The target is FkpA, an FKBP-type peptidyl-prolyl cis-trans isomerase from Haemophilus.

Target sequence: MLKIQKLSIAALMVSAVISGQVFAEDNTFDEKAASYAVGTLMGSQMKDLVDSHKEVIKYDNARILDGLKDALEGKVDVRKDEKIQKTLESIEAIQRFKPSM

Starting nanobody, numbered sequentially along the chain: QVQLVESGGGSVQAGGSLRLSCVASGDISRVFLYGWFRQAPGKEREGVAALLVRFKDKYYADSVKGRFTVSLDNAKNTVYLQMNSLKPEDTALYYCAAFPRSEDILSWLNQPSYWGQGTQVTVSA

The structures and binding outcomes described here are all computational estimates, and none has been measured.

## Mutant 1: I105P

I105, in the binder's CDR3, rests against target loop residues V78 and R79. Replacing it with proline leaves predicted affinity about the same, so the starting design remains the baseline. Proline keeps both contacts, which suggests that its compact ring covers this patch about as well as isoleucine does.

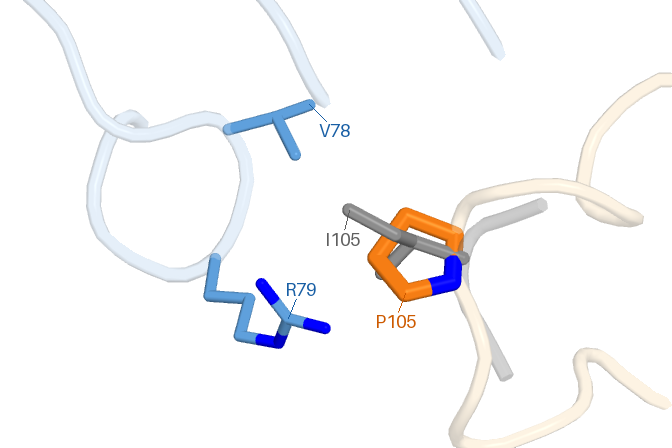
I105P beside target V78 and R79, with the old side chain in gray, the new one in orange and target residues in blue. Throughout, dashed lines are the polar contacts of just the one model drawn; the description keeps to bonds found in a majority of the models.

## Mutant 2: L52R/D57E

Both changes are in CDR2, where L52 lies against target E89 and D57 forms a salt bridge with target K86. Predicted affinity falls sharply, and the complex cannot be modelled reliably. The charges look complementary on paper, but both side chains get longer and may not fit so close to the target helix. Either change could be responsible.

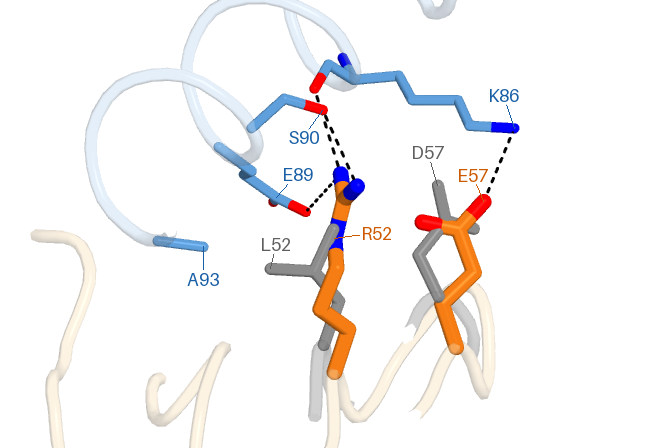
L52R/D57E with target K86, E89, S90 and A93.

## Mutant 3: F32T/F55L

F32 in CDR1 contacts target E89 and E92, while F55 in CDR2 covers target Q85, K86 and E89. The pair of changes is predicted to weaken binding greatly. There is no dependable structure to inspect, but the rings probably offer a broad surface for the carbon stems of these polar residues, which smaller side chains would cover less well.

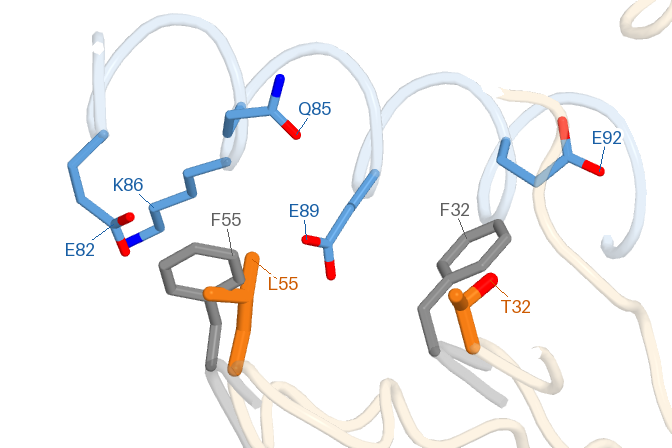
F32T/F55L with target Q85, K86, E89 and E92.

## Mutant 4: F32K/L33I

In CDR1, F32 touches target E89 and E92, and its neighbor L33 touches target E92, A93 and F97. With both replaced, predicted affinity falls.

K32 stays against E89 and gains a salt bridge with E92, but I33 no longer reaches F97. The binder also shifts, and its D62 stops packing against target S100. The new charge pair apparently cannot make up for the lost packing, though the two changes are not separated here.

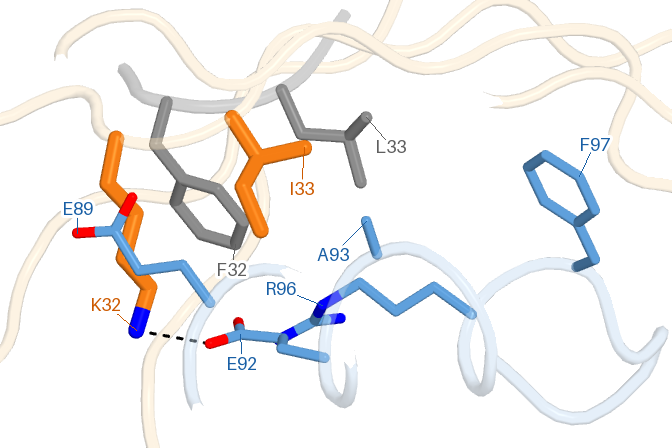
F32K/L33I with target E89, E92, A93 and F97.

## Mutant 5: Y34M

Y34 in CDR1 only grazes target F97. Methionine here is predicted to strengthen binding, and Y34M joins the baseline. M34 makes equally marginal contact with F97, so the contacts don't explain the gain. A flexible nonpolar side chain might help the neighboring binder residues settle, but that is a guess.

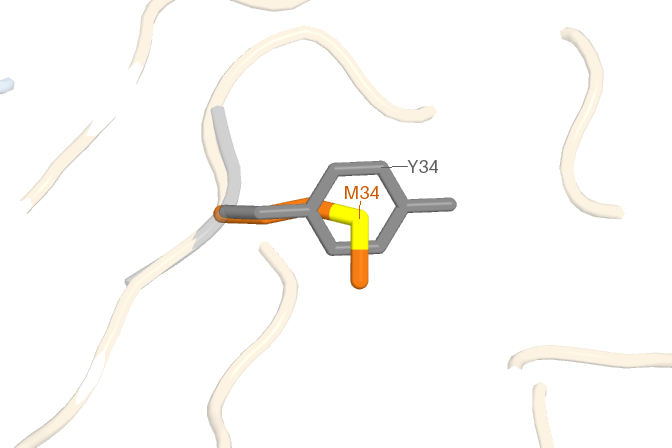
Y34M, with the old binder laid onto the new pose and no target residue close enough to draw.

## Mutant 6: L52H/Y59K

Within CDR2, L52 leans on target E89. Y59 hydrogen bonds to target S90 and lies across A93, I94, P99 and M101. The result is a large fall in predicted affinity, with no trustworthy placement of the binder. Lysine would bring a charge to a mostly nonpolar patch, and histidine is more polar and rigid than leucine, so both are plausible causes.

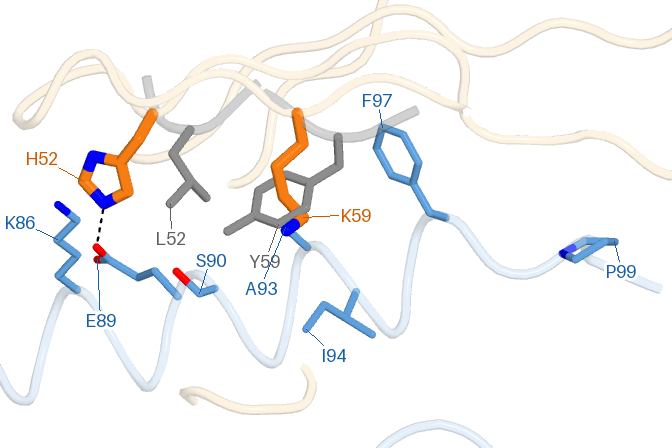
L52H/Y59K with target E89, S90, A93, I94 and P99.

## Mutant 7: Y59F

This change removes just the hydroxyl that binder Y59 uses to bond with target S90. Predicted affinity is essentially unchanged, and the baseline keeps tyrosine.

F59 sits against target S90, A93, I94 and P99, without the hydrogen bond or the M101 contact. Elsewhere, binder L33 picks up target E92, while binder W108 loses target Q85 and binder L109 loses target L88 and E92. The ring appears to matter more than its hydroxyl.

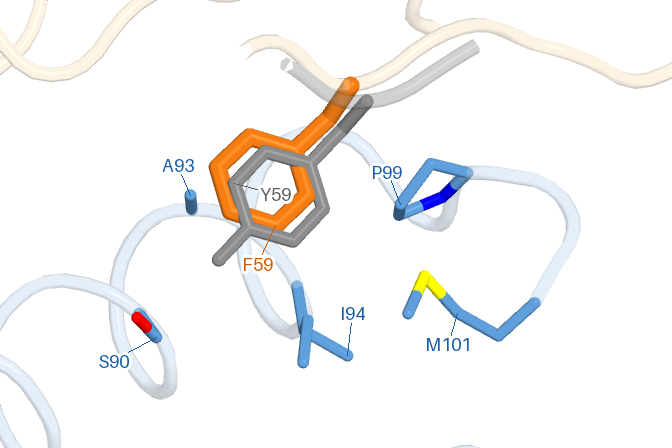
Y59F with target S90, A93, I94, P99 and M101.

## Mutant 8: F55R/E103N

F55 in CDR2 spans target Q85, K86 and E89, whereas E103 in CDR3 has no lasting contact with the target. Together the changes are predicted to weaken binding severely, and the binding mode becomes uncertain. Arginine would remove the aromatic surface and put a positive charge next to K86. That makes F55R the natural suspect, although an effect of E103N on the loop cannot be excluded.

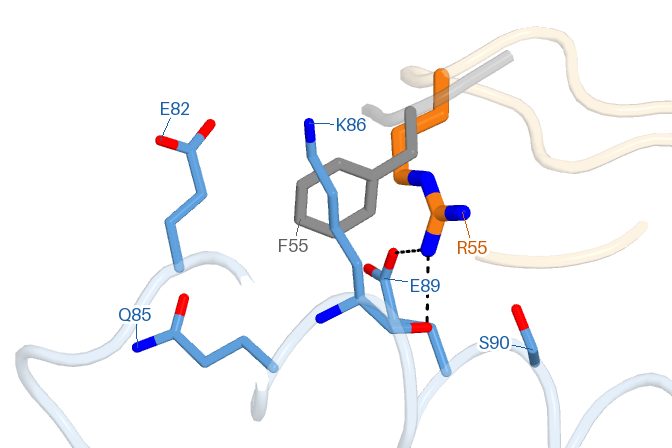
F55R with target E82, Q85, K86 and E89.

## Mutant 9: L52Y

Here binder L52, which contacts target E89, is changed alone. Predicted affinity drops steeply, and no convincing complex emerges. Tyrosine may simply be too bulky. The arginine and histidine mutants also fare badly, albeit alongside other changes, which fits a site that prefers a modestly sized nonpolar side chain.

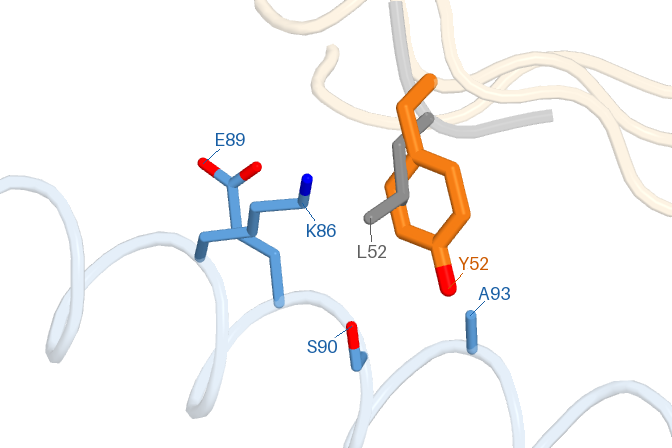
L52Y with target K86, E89, S90 and A93.

## Mutant 10: F99Q

The binder's F99, in CDR3, nestles against target R96 and F97. Swapping it for glutamine is predicted to weaken binding substantially.

Q99 still touches R96 and even hydrogen bonds to it, but the F97 contact disappears. Also lost are the backbone hydrogen bond from binder Y60 to target S100, and the contacts of binder W108 and L109 with target Q85 and L88, respectively. A polar bond seems a poor trade for aromatic packing against F97.

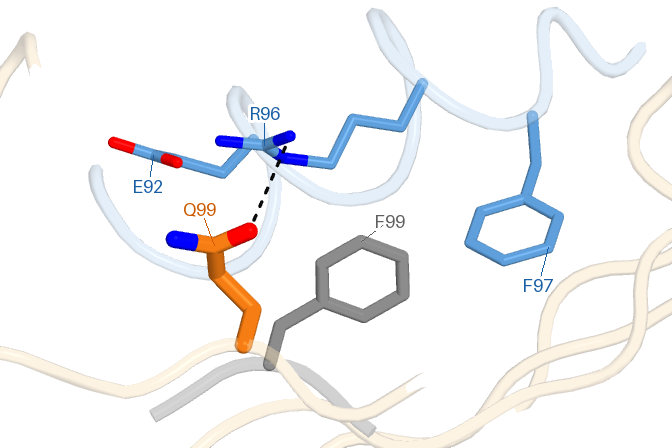
F99Q with target E92, R96 and F97.

## Mutant 11: Y59V/W108T

Y59 in CDR2 bonds to target S90 and covers the patch around I94 and P99, while W108 in CDR3 lies on target Q85 and L88. Predicted affinity falls far below the baseline, and the binder's position is unresolved. Short, branched side chains probably cannot fill the space these rings occupy, but the cost of each change is unknown.

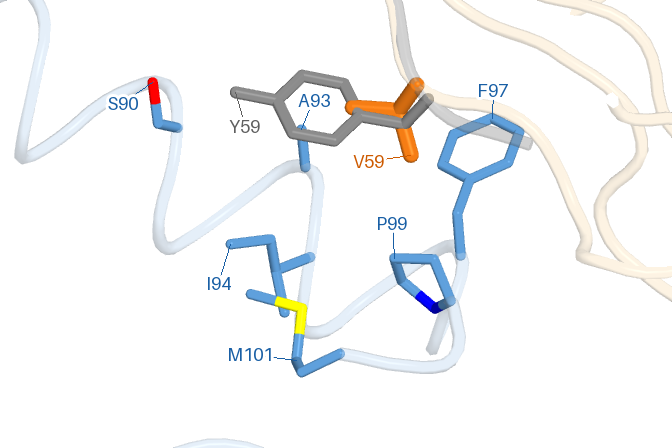
Y59V with target S90, A93, I94, P99 and M101.

## Mutant 12: L33I/I105P

In the current baseline, L33 of CDR1 meets target A93 and F97, and I105 of CDR3 meets target V78 and R79. This combination brings a large drop in predicted affinity.

P105 keeps its loop contacts, while I33 touches target E92 and A93 but again misses F97. Binder R101 and D104 gain salt bridges with target E92 and R79, respectively. However, binder Y60 loses its backbone bond to target S100, and binder L109 comes away from target L88 and E92. Since I105P alone is neutral in the starting design, L33I is the likelier cause, perhaps because branching nearer the backbone gives it an unsuitable shape for reaching F97.

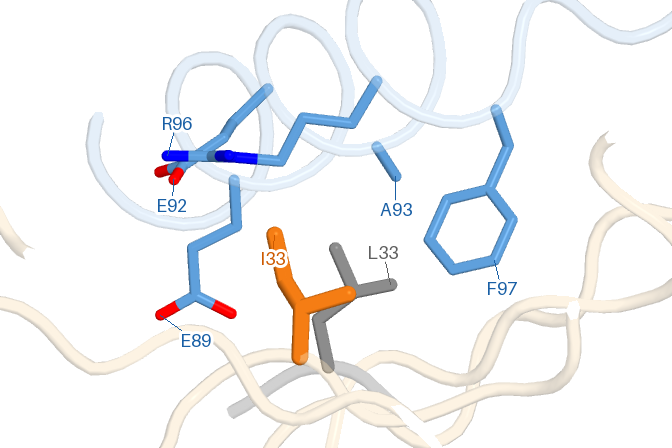
L33I with target E92, A93, R96 and F97.

## Mutant 13: I105F/L109F

Both positions belong to CDR3. I105 contacts target V78 and R79, and L109 contacts target L88, E89 and E92, with a backbone hydrogen bond to R96. Predicted affinity hardly moves, so neither change is kept. The phenylalanines reproduce the same contacts, suggesting that this region accepts extra bulk without rewarding it.

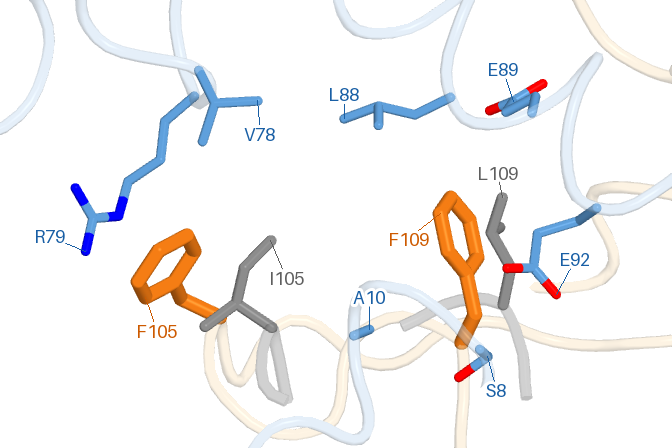
I105F/L109F with target V78, R79, L88, E89 and E92.

## Mutant 14: D57Y

D57 in CDR2 pairs with the positive charge of target K86. Tyrosine at this position is predicted to weaken binding markedly. Y57 both touches K86 and hydrogen bonds to it, but cannot form the salt bridge. A short acidic side chain therefore seems valuable. D57E retains the charge, but its pairing with L52R leaves open whether a longer acid would do.

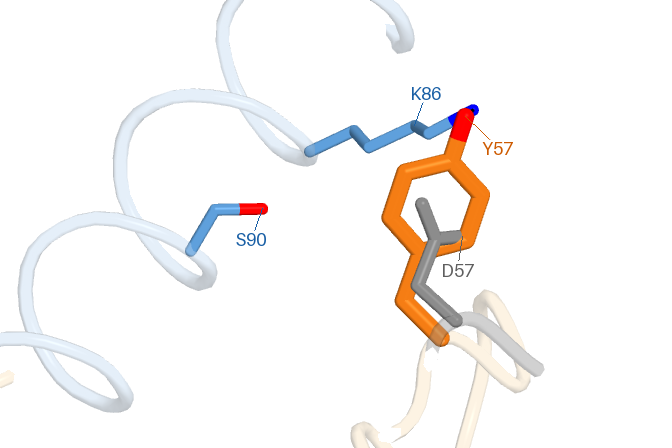
D57Y with target K86 and S90.

## Mutant 15: I105P/P112K

In CDR3, I105 sits against target V78 and R79, and P112 makes no consistent target contact. Predicted affinity rises, and both changes enter the baseline alongside Y34M.

P105 holds the same contacts, and K112 finds no regular partner on the target. Binder L33 gains target E92, while binder L109 trades that residue for target L49 and I91. Relocating a proline may reshape CDR3 so that L109 meets a more hydrophobic surface. The earlier I105P results hint that P112K matters, but it is not tested alone.

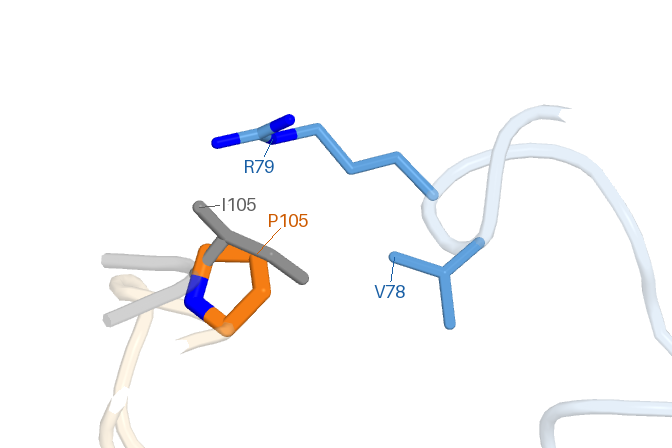
I105P with target V78 and R79.

## Mutant 16: L33N

L33 in CDR1 now contacts target E92, A93 and F97. With asparagine there, predicted affinity plunges, and the modelling settles on no reliable arrangement. Asparagine is close to leucine in size, but its amide probably suits the nonpolar A93 and F97 poorly. Taken with the isoleucine mutants, this suggests that both shape and hydrophobicity count here.

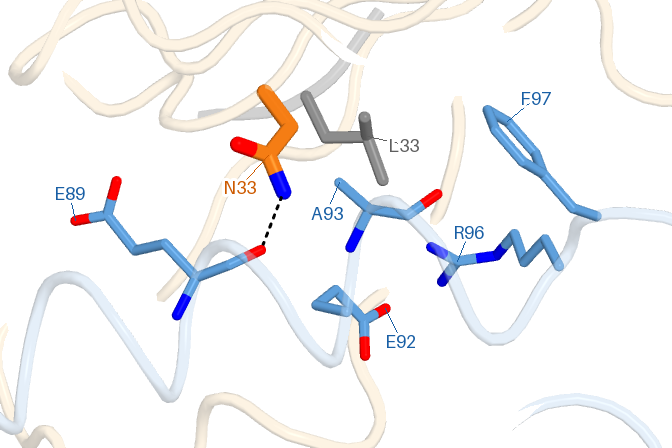
L33N with target E92, A93, R96 and F97.

## Mutant 17: F32L/Y59S

F32 in CDR1 lies along target E89 and E92, and Y59 in CDR2 engages target S90, A93, I94, P99 and M101. Replacing both is predicted to weaken binding by a wide margin, leaving no credible complex to examine. Serine keeps a hydroxyl but gives up the ring that Y59F suggests is the useful part. Losing the ring at binder position 32 may add to the cost.

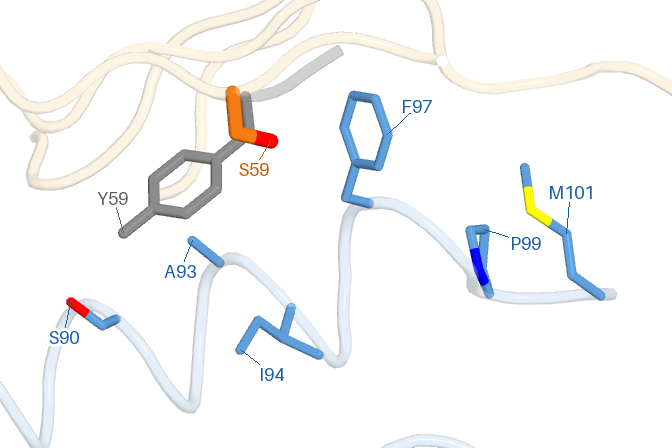
Y59S with target S90, A93, I94, P99 and M101.

## Mutant 18: Q111S

Q111 in CDR3 meets the target through a backbone hydrogen bond to R96. Shortening it to serine is predicted to strengthen binding, and the change is kept. S111 preserves that bond and adds backbone and side-chain hydrogen bonds to target E92, while binder L33 loses its E92 contact. The smaller residue probably lets the loop approach the carboxylate closely enough for both its backbone and its hydroxyl to engage.

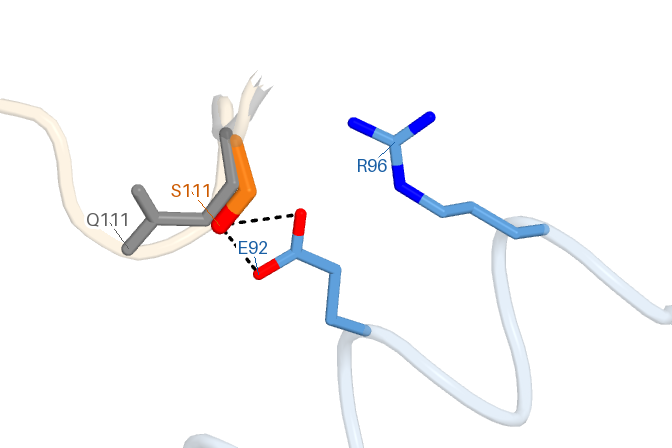
Q111S with target E92 and R96.

## What this target wants from a binder

The best design carries Y34M/I105P/P112K/Q111S. Its predicted affinity is far above that of the starting nanobody, and its interface is modelled with confidence.

Final sequence: QVQLVESGGGSVQAGGSLRLSCVASGDISRVFLMGWFRQAPGKEREGVAALLVRFKDKYYADSVKGRFTVSLDNAKNTVYLQMNSLKPEDTALYYCAAFPRSEDPLSWLNSKSYWGQGTQVTVSA

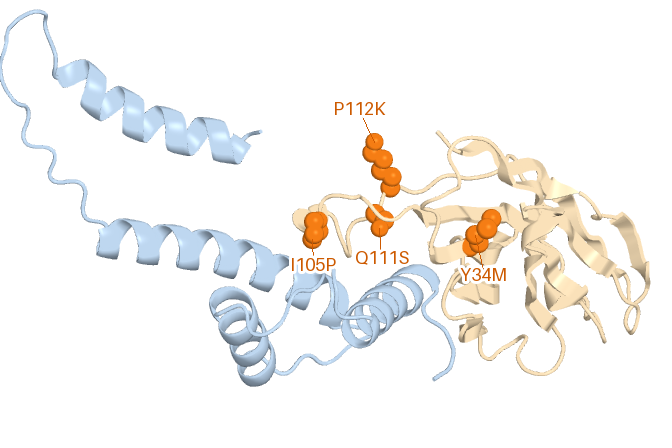
The final complex, with the target in pale blue, the binder in pale orange and the side chains that differ from the start as orange spheres.

The predictions favor a binder that lays nonpolar side chains along the target helix from Q85 to F97, even where that helix is charged. Covering target F97 looks especially important, with leucine favored at binder position 33 and an aromatic ring at 99. Binder F37 and A50 also touch it but are untested. In CDR2, the preference is for leucine at 52, aspartate at 57 opposite target K86, and tyrosine or phenylalanine at 59. Binder F32, F55 and W108 also look worth keeping, though that evidence comes only from double mutants.

There is more freedom in parts of CDR3, where 105 accepts isoleucine, proline or phenylalanine and 109 accepts leucine or phenylalanine. The predicted gains come from serine at 111 bonding to target E92, from P105 combined with K112, and from methionine at 34 in CDR1.

The predictions argue against shrinking the interface aromatics, enlarging binder L52 or putting polar groups against target F97. They also discourage trading established packing for a new hydrogen bond or salt bridge, since several mutants gain such a bond and still lose predicted affinity.